Student: The target is the nitroimidazole reductase NimA from Nocardioides.

Target sequence: MNVLGEAGTMTAEECWALLEDESFGRLAYRLVDEVHIVPIDYATSGRVVHVRTQSGNKLLAAALGSDVALEIDWRGEHEAWSVVARGHLRWLEPAERPPDVPEARPWVLEVASEVVELVPDAVEGRRFTWV

Starting minibinder: SSRPLKRIEFSQEEVMEILREEGYEPVLQGEAVVVKMPGFMVILGPLGVFFFMKSPEQKEKTREVLERLREIFKKRGFKELAEEVEYALEDLEQ

The structures and binding changes we discuss are computational predictions, not experimental observations. What happens when binder Leu47 is mutated to Tyr?

Tutor: Predicted affinity falls. Leu47 sits in a loop against target Leu64 and Trp91, and with Tyr the model finds no reliable binding arrangement. A rigid ring with a hydroxyl may suit this hydrophobic patch less well.

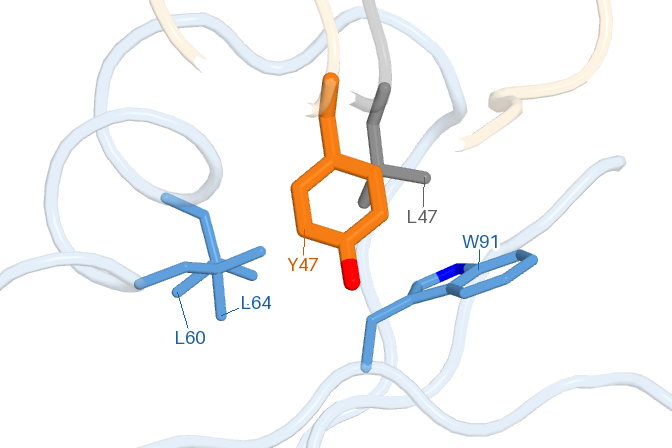
Leu47 to Tyr near target Leu60, Leu64 and Trp91, with the old side chain gray, the new one orange and target residues blue. Dashes in these pictures mark polar contacts in a single prediction; only those that persist from model to model count as bonds in the text.

Student: What about Met16 to Lys?

Tutor: Predicted affinity rises sharply, and this becomes the working design. Neither residue at this first-helix position keeps steady contact with the target. Elsewhere, binder Gln29 gains a hydrogen bond to target Ala62's backbone and binder Glu31 settles against target Leu64, while some packing on target Leu31 and Asp33 is lost. The effect seems indirect, and the contacts don't reveal its cause.

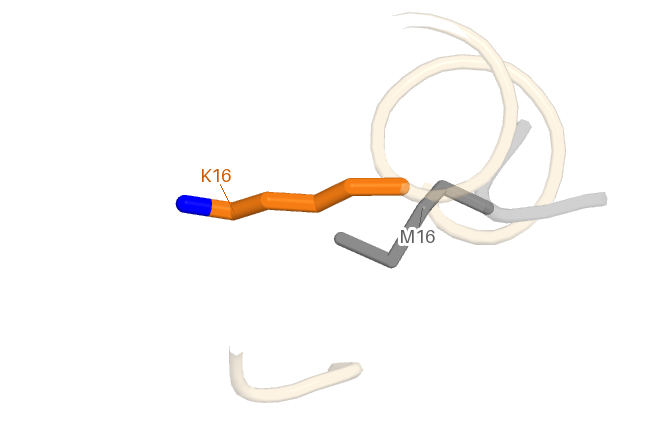
Met16 to Lys, with no target residue near enough to draw.

Student: And Leu5 to Pro?

Tutor: There is a large decrease in predicted affinity. Leu5, in the binder's N-terminal loop, rests against target Glu114, whereas the variant cannot be placed with confidence. Proline reaches less far and restricts the backbone, and either could matter.

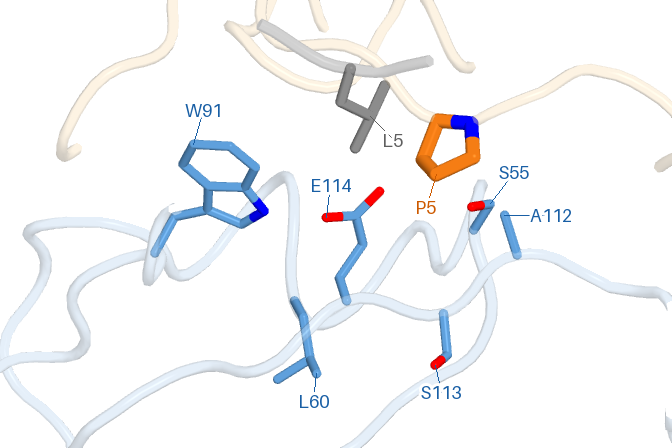
Leu5 to Pro near target Ser55, Trp91 and Glu114.

Student: How does Phe52 to Leu fare?

Tutor: Predicted affinity falls steeply. Phe52, on the binder's fourth strand, lies against target Lys58 and Ala61, and no dependable complex emerges with Leu. Perhaps the flat ring covers this helical surface better than a smaller, branched side chain.

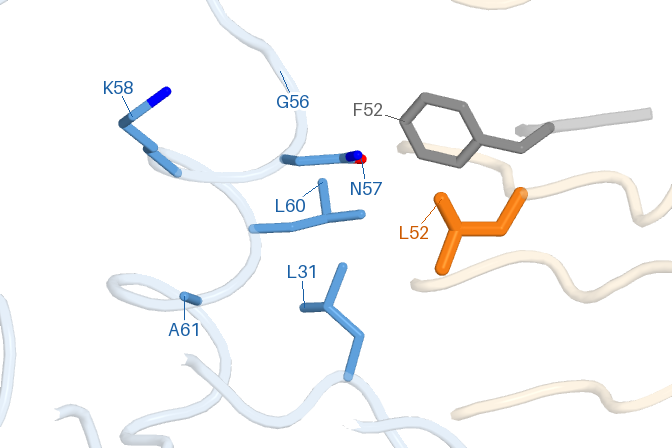
Phe52 to Leu near target Asn57, Lys58 and Ala61.

Student: Suppose we combine Glu31 to Arg with Ala32 to Leu.

Tutor: The pair greatly decreases predicted affinity. Binder Glu31, in a loop, packs against target Leu64 and Gly65 and shares a backbone hydrogen bond with Leu64; Arg only grazes Leu64. The new Leu32 takes up that packing, but binder Gln29 loses its bond to target Ala62. New contacts from binder Arg3 and Arg7 apparently don't compensate, and neither mutation can be blamed separately.

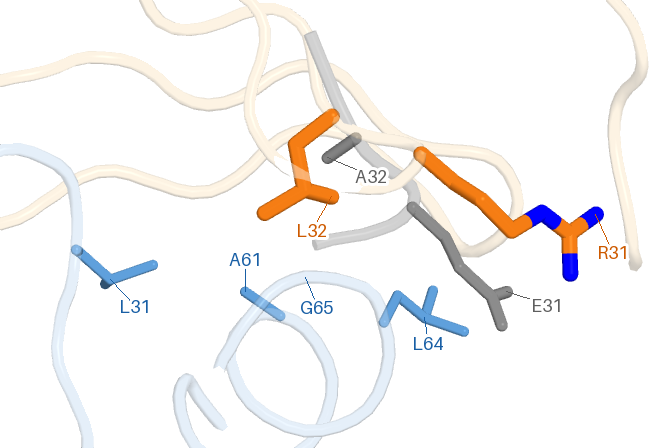
Glu31 to Arg and Ala32 to Leu near target Ala61, Leu64 and Gly65.

Student: What do Lys6 to Leu and Lys36 to Arg do together?

Tutor: Predicted affinity drops a long way. Binder Lys6 only brushes target Trp91, while Lys36, on the second strand, forms a salt bridge with target Asp33. Arg keeps the charge, yet the variant has no trustworthy placement, so the cause is unclear.

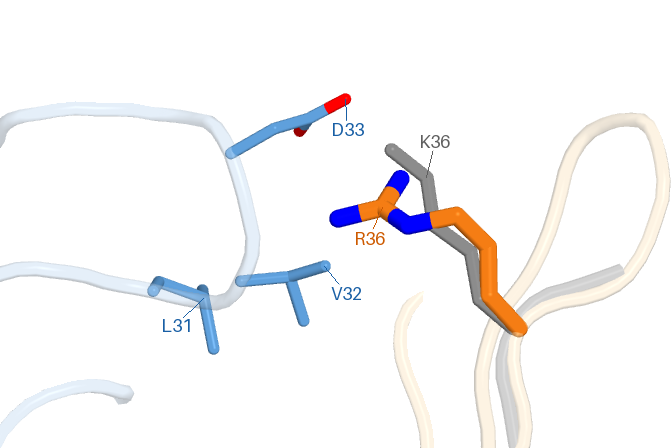
Lys36 to Arg near target Val32 and Asp33, with the variant overlaid on the earlier design's pose.

Student: What about Val34 to Trp?

Tutor: It brings a large fall in predicted affinity. Binder Val34, also on the second strand, fits against target Val32. Trp meets target Leu31 instead, the binder shifts, and its Gln29 loses hydrogen bonds to the backbone of target Arg30, Val32 and Ala62. The ring is probably too bulky here.

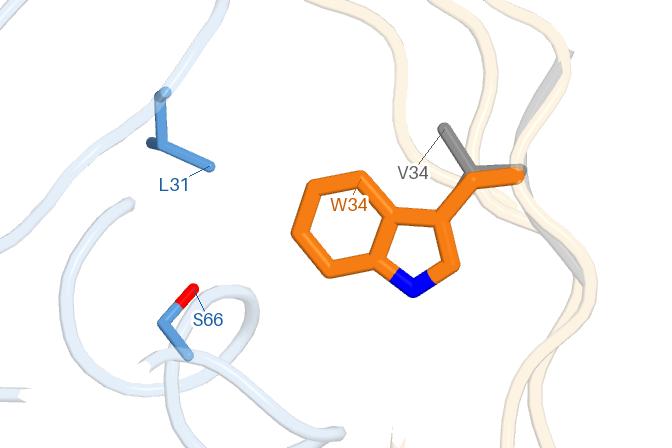
Val34 to Trp near target Leu31 and Ser66, with the old binder overlaid on the new pose.

Student: And Gln29 to Asn with Met41 to Tyr?

Tutor: Predicted affinity increases, and both mutations join Lys16 in the working design. On the first strand, the shorter Asn29 preserves Gln's bonds to the target backbone and adds one to target Arg30. On the third, Tyr41 packs against target Leu31 as Met did, while also hydrogen bonding to target Glu34. Binder Val34 gains contact with Leu31 too. Either mutation, or both, could supply the benefit.

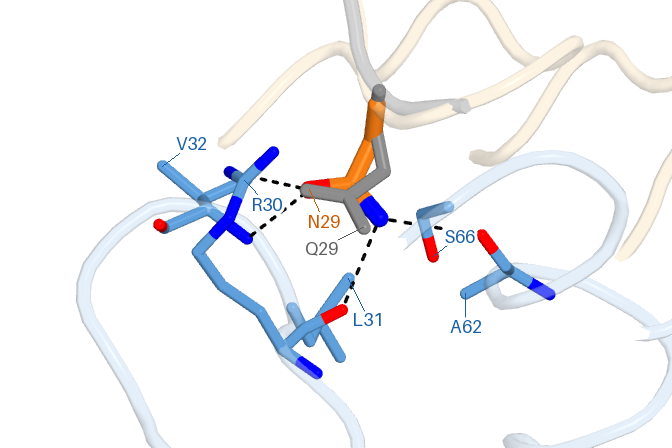
Gln29 to Asn near target Arg30, Val32 and Ala62.

Student: How about Gly30 to Ala with Phe50 to Trp?

Tutor: Predicted affinity decreases. Binder Gly30 skims the target loop from Leu64 to Ser66, and Ala presses more closely on Gly65 and Ser66. On the fourth strand, Trp50 retains Phe's packing against target Gly56 and Ala61 and adds a hydrogen bond to target Ser55's backbone. Binder Val34 leaves target Leu31, however. Added contacts need not mean a better fit.

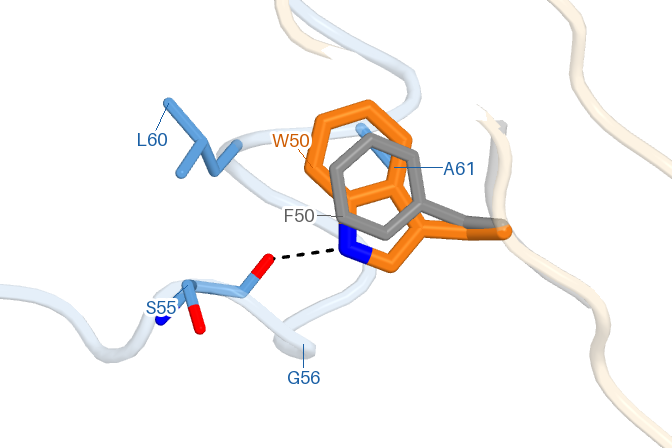
Phe50 to Trp near target Ser55, Gly56 and Ala61.

Student: And Phe50 to Trp alone?

Tutor: Predicted affinity is essentially unchanged, so the working design keeps Phe. Both rings cover target Gly56 and Ala61, and binder Arg7 gains a bond to target Trp91's backbone without clear benefit. This suggests the previous decrease comes from Ala30, alone or in combination with Trp.

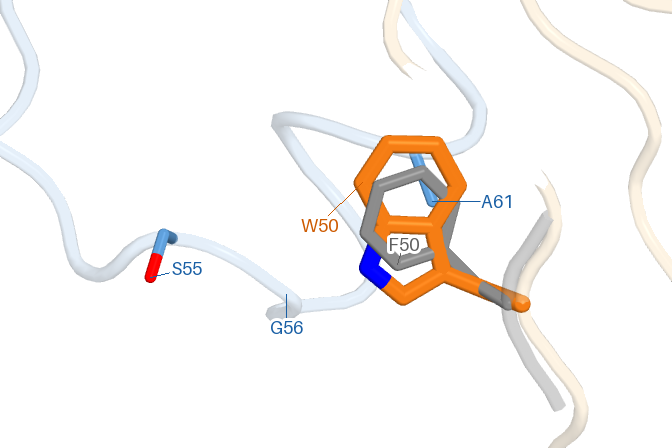
Phe50 to Trp beside target Ser55, Gly56 and Ala61.

Student: What happens with Leu5 to Arg and Asn29 to Glu?

Tutor: Predicted affinity falls. Leu5 packs against target Ser55, Trp91 and Glu114; Arg stays there, hydrogen bonding to Ser55 and forming a salt bridge with Glu114. Glu29 pairs with target Arg30, but gives up Asn's bonds to the target backbone and approaches the like-charged target Asp33. Binder Tyr41 also loses its bond to target Glu34. These costs may outweigh the salt bridges, though the mutations aren't separated.

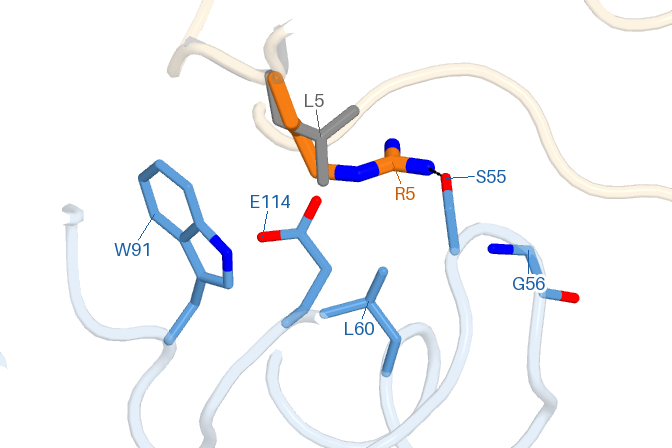
Leu5 to Arg near target Ser55, Leu60, Trp91 and Glu114.

Student: And Gly30 to Pro?

Tutor: Predicted affinity decreases sharply. Pro rests against target Gly65, but neighboring binder Asn29 loses its bonds to the backbone of target Arg30 and Ala62. Glycine's small size and flexibility may let this loop sit properly, which would also fit the Ala result.

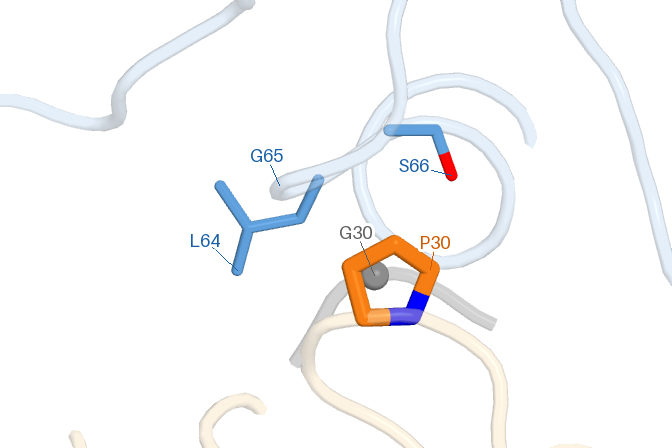
Gly30 to Pro near target Leu64, Gly65 and Ser66.

Student: What does Ile43 to Val do?

Tutor: Predicted affinity holds about level, and Ile stays. This third-strand residue contacts target Ala61, while Val contacts Ala62. Either branched hydrophobic side chain seems adequate against these small residues.

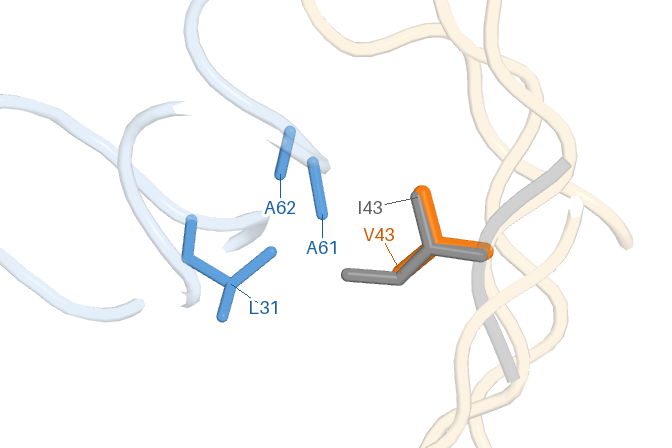
Ile43 to Val near target Leu31, Ala61 and Ala62.

Student: What about Glu31 to Gln together with Leu47 to Tyr?

Tutor: Together they cause a steep fall in predicted affinity. Gln31 lacks Glu's backbone bond with target Leu64 and makes only glancing contact. Tyr47 still meets target Leu64 and Trp91 but misses Leu60, which Leu reaches. Hydrogen bonds from binder Asn29 to target Ala62 and binder Tyr41 to target Glu34 also disappear. Tyr47 is unfavorable alone in the starting design, but Gln31's share is uncertain.

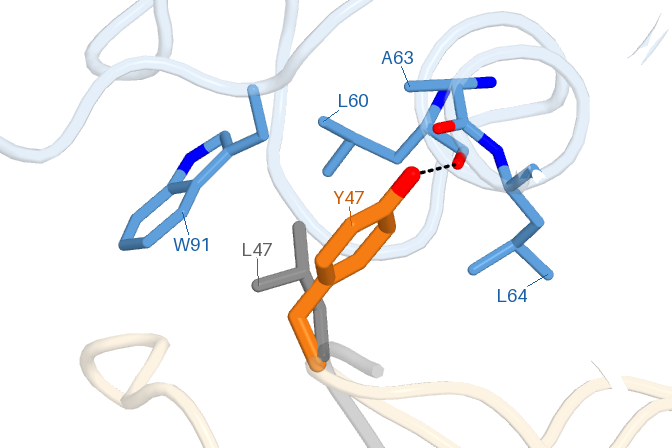
Leu47 to Tyr beside target Leu60, Leu64 and Trp91.

Student: And Gly30 to Ser with Phe50 to Ile?

Tutor: Predicted affinity falls substantially. Ser30 lies against target Gly65, Ile50 keeps target Ala61 but loses Gly56, and binder Asn29's bonds to the target backbone vanish. That resembles the disruption with Pro30, although losing the ring at position 50 may contribute.

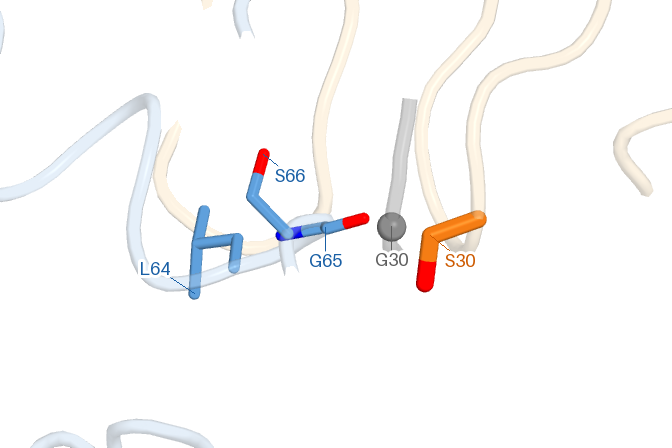
Gly30 to Ser near target Leu64, Gly65 and Ser66.

Student: How does Leu47 to Gln fare?

Tutor: The decrease in predicted affinity is large. Gln keeps contact with target Leu64 and Trp91 and hydrogen bonds to target Glu114, but loses Leu60. Binder Leu5 also comes away from target Ser55 and Glu114. Taken with Tyr, this suggests the patch prefers a compact, nonpolar side chain.

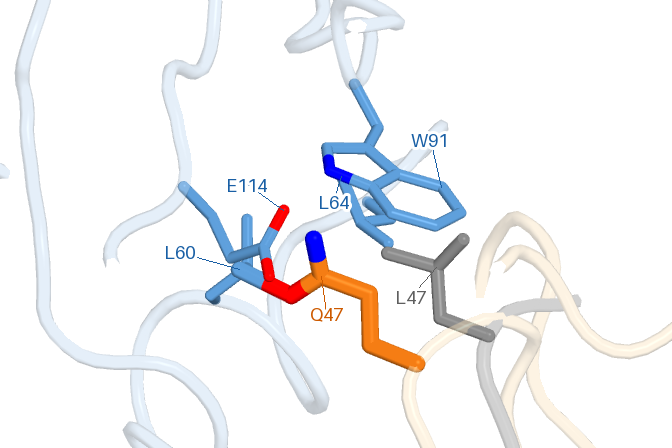
Leu47 to Gln near target Leu60, Leu64, Trp91 and Glu114.

Student: What if Leu5 to Pro is paired with Lys36 to Arg?

Tutor: Predicted affinity drops heavily. Pro5 scarcely reaches target Trp91 and Glu114, where Leu packs, and Arg36 loses the salt bridge to target Asp33. Pro5 is damaging alone in an earlier design, while Arg36 never appears alone, so its own cost is unknown.

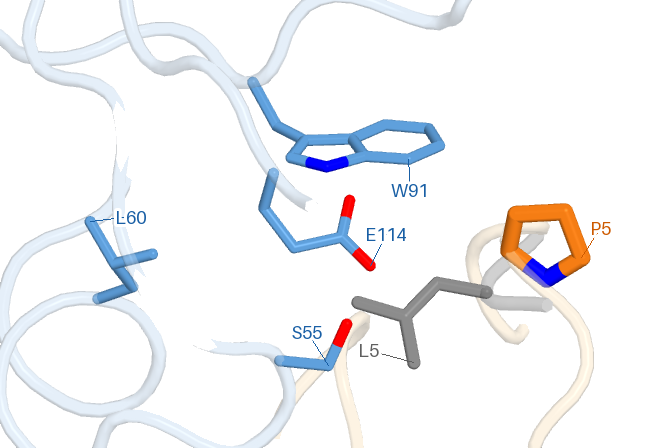
Leu5 to Pro beside target Ser55, Trp91 and Glu114.

Student: And Phe50 to Ser with Phe52 to Lys?

Tutor: Predicted affinity decreases. Ser50 loses target Gly56 and hardly meets Ala61. Lys52 abandons Phe's packing against target Asn57, Lys58 and Ala61, instead contacting target His36 and forming a salt bridge with target Glu34. That bridge might explain why the decrease is milder than with Leu52, though the backgrounds differ.

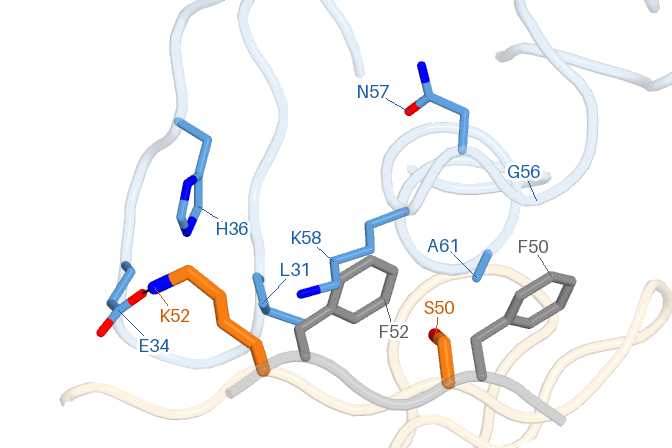
Phe50 to Ser and Phe52 to Lys near target Glu34, His36, Gly56, Lys58 and Ala61.

Student: Which design comes out best?

Tutor: The one carrying Met16 to Lys, Gln29 to Asn and Met41 to Tyr. Its predicted affinity is far above the starting design's, and its interface is modelled with confidence.

Final sequence: SSRPLKRIEFSQEEVKEILREEGYEPVLNGEAVVVKMPGFYVILGPLGVFFFMKSPEQKEKTREVLERLREIFKKRGFKELAEEVEYALEDLEQ

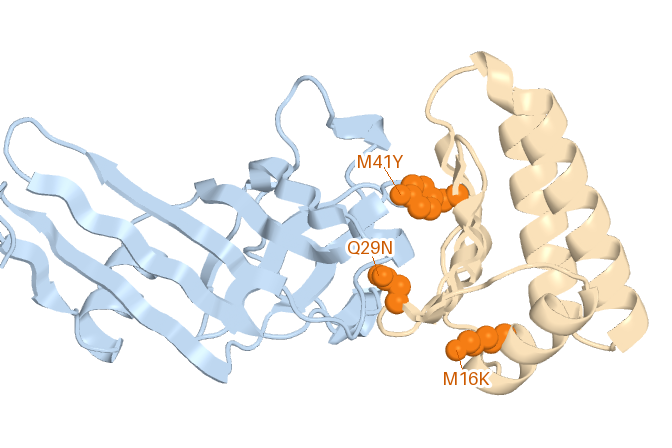
The final complex, with the target pale blue, the binder pale orange and side chains that differ from the start as orange spheres.

Student: So what does this target want from a binder?

Tutor: The predictions favor a neutral amide at binder position 29, bonded to the backbone of target Arg30, Val32 and Ala62. They favor Gly30 beside it, and Glu31 lying along target Leu64 and Gly65.

For packing, they favor binder Leu47 against target Leu60, Leu64 and Trp91, and binder Leu5 against target Ser55, Trp91 and Glu114. The target surface from Gly56 to Ala62 suits Phe or Trp at binder position 50, Phe at 52, and Ile or Val at 43. Target Leu31 and Val32 suit the binder's small Val34.

Binder Tyr41 combines packing on target Leu31 with a hydrogen bond to target Glu34, while binder Lys36 and Lys54 pair with target Asp33 and Glu34, though these residues' separate contributions are unresolved. Binder Lys16 is favored despite having no steady target contact.

In the binder, the predictions argue against proline at 5 or 30, bulk at 34, Tyr or Gln at 47, and Leu at 52. They also disfavor trading close packing or bonds to the target backbone for new salt bridges.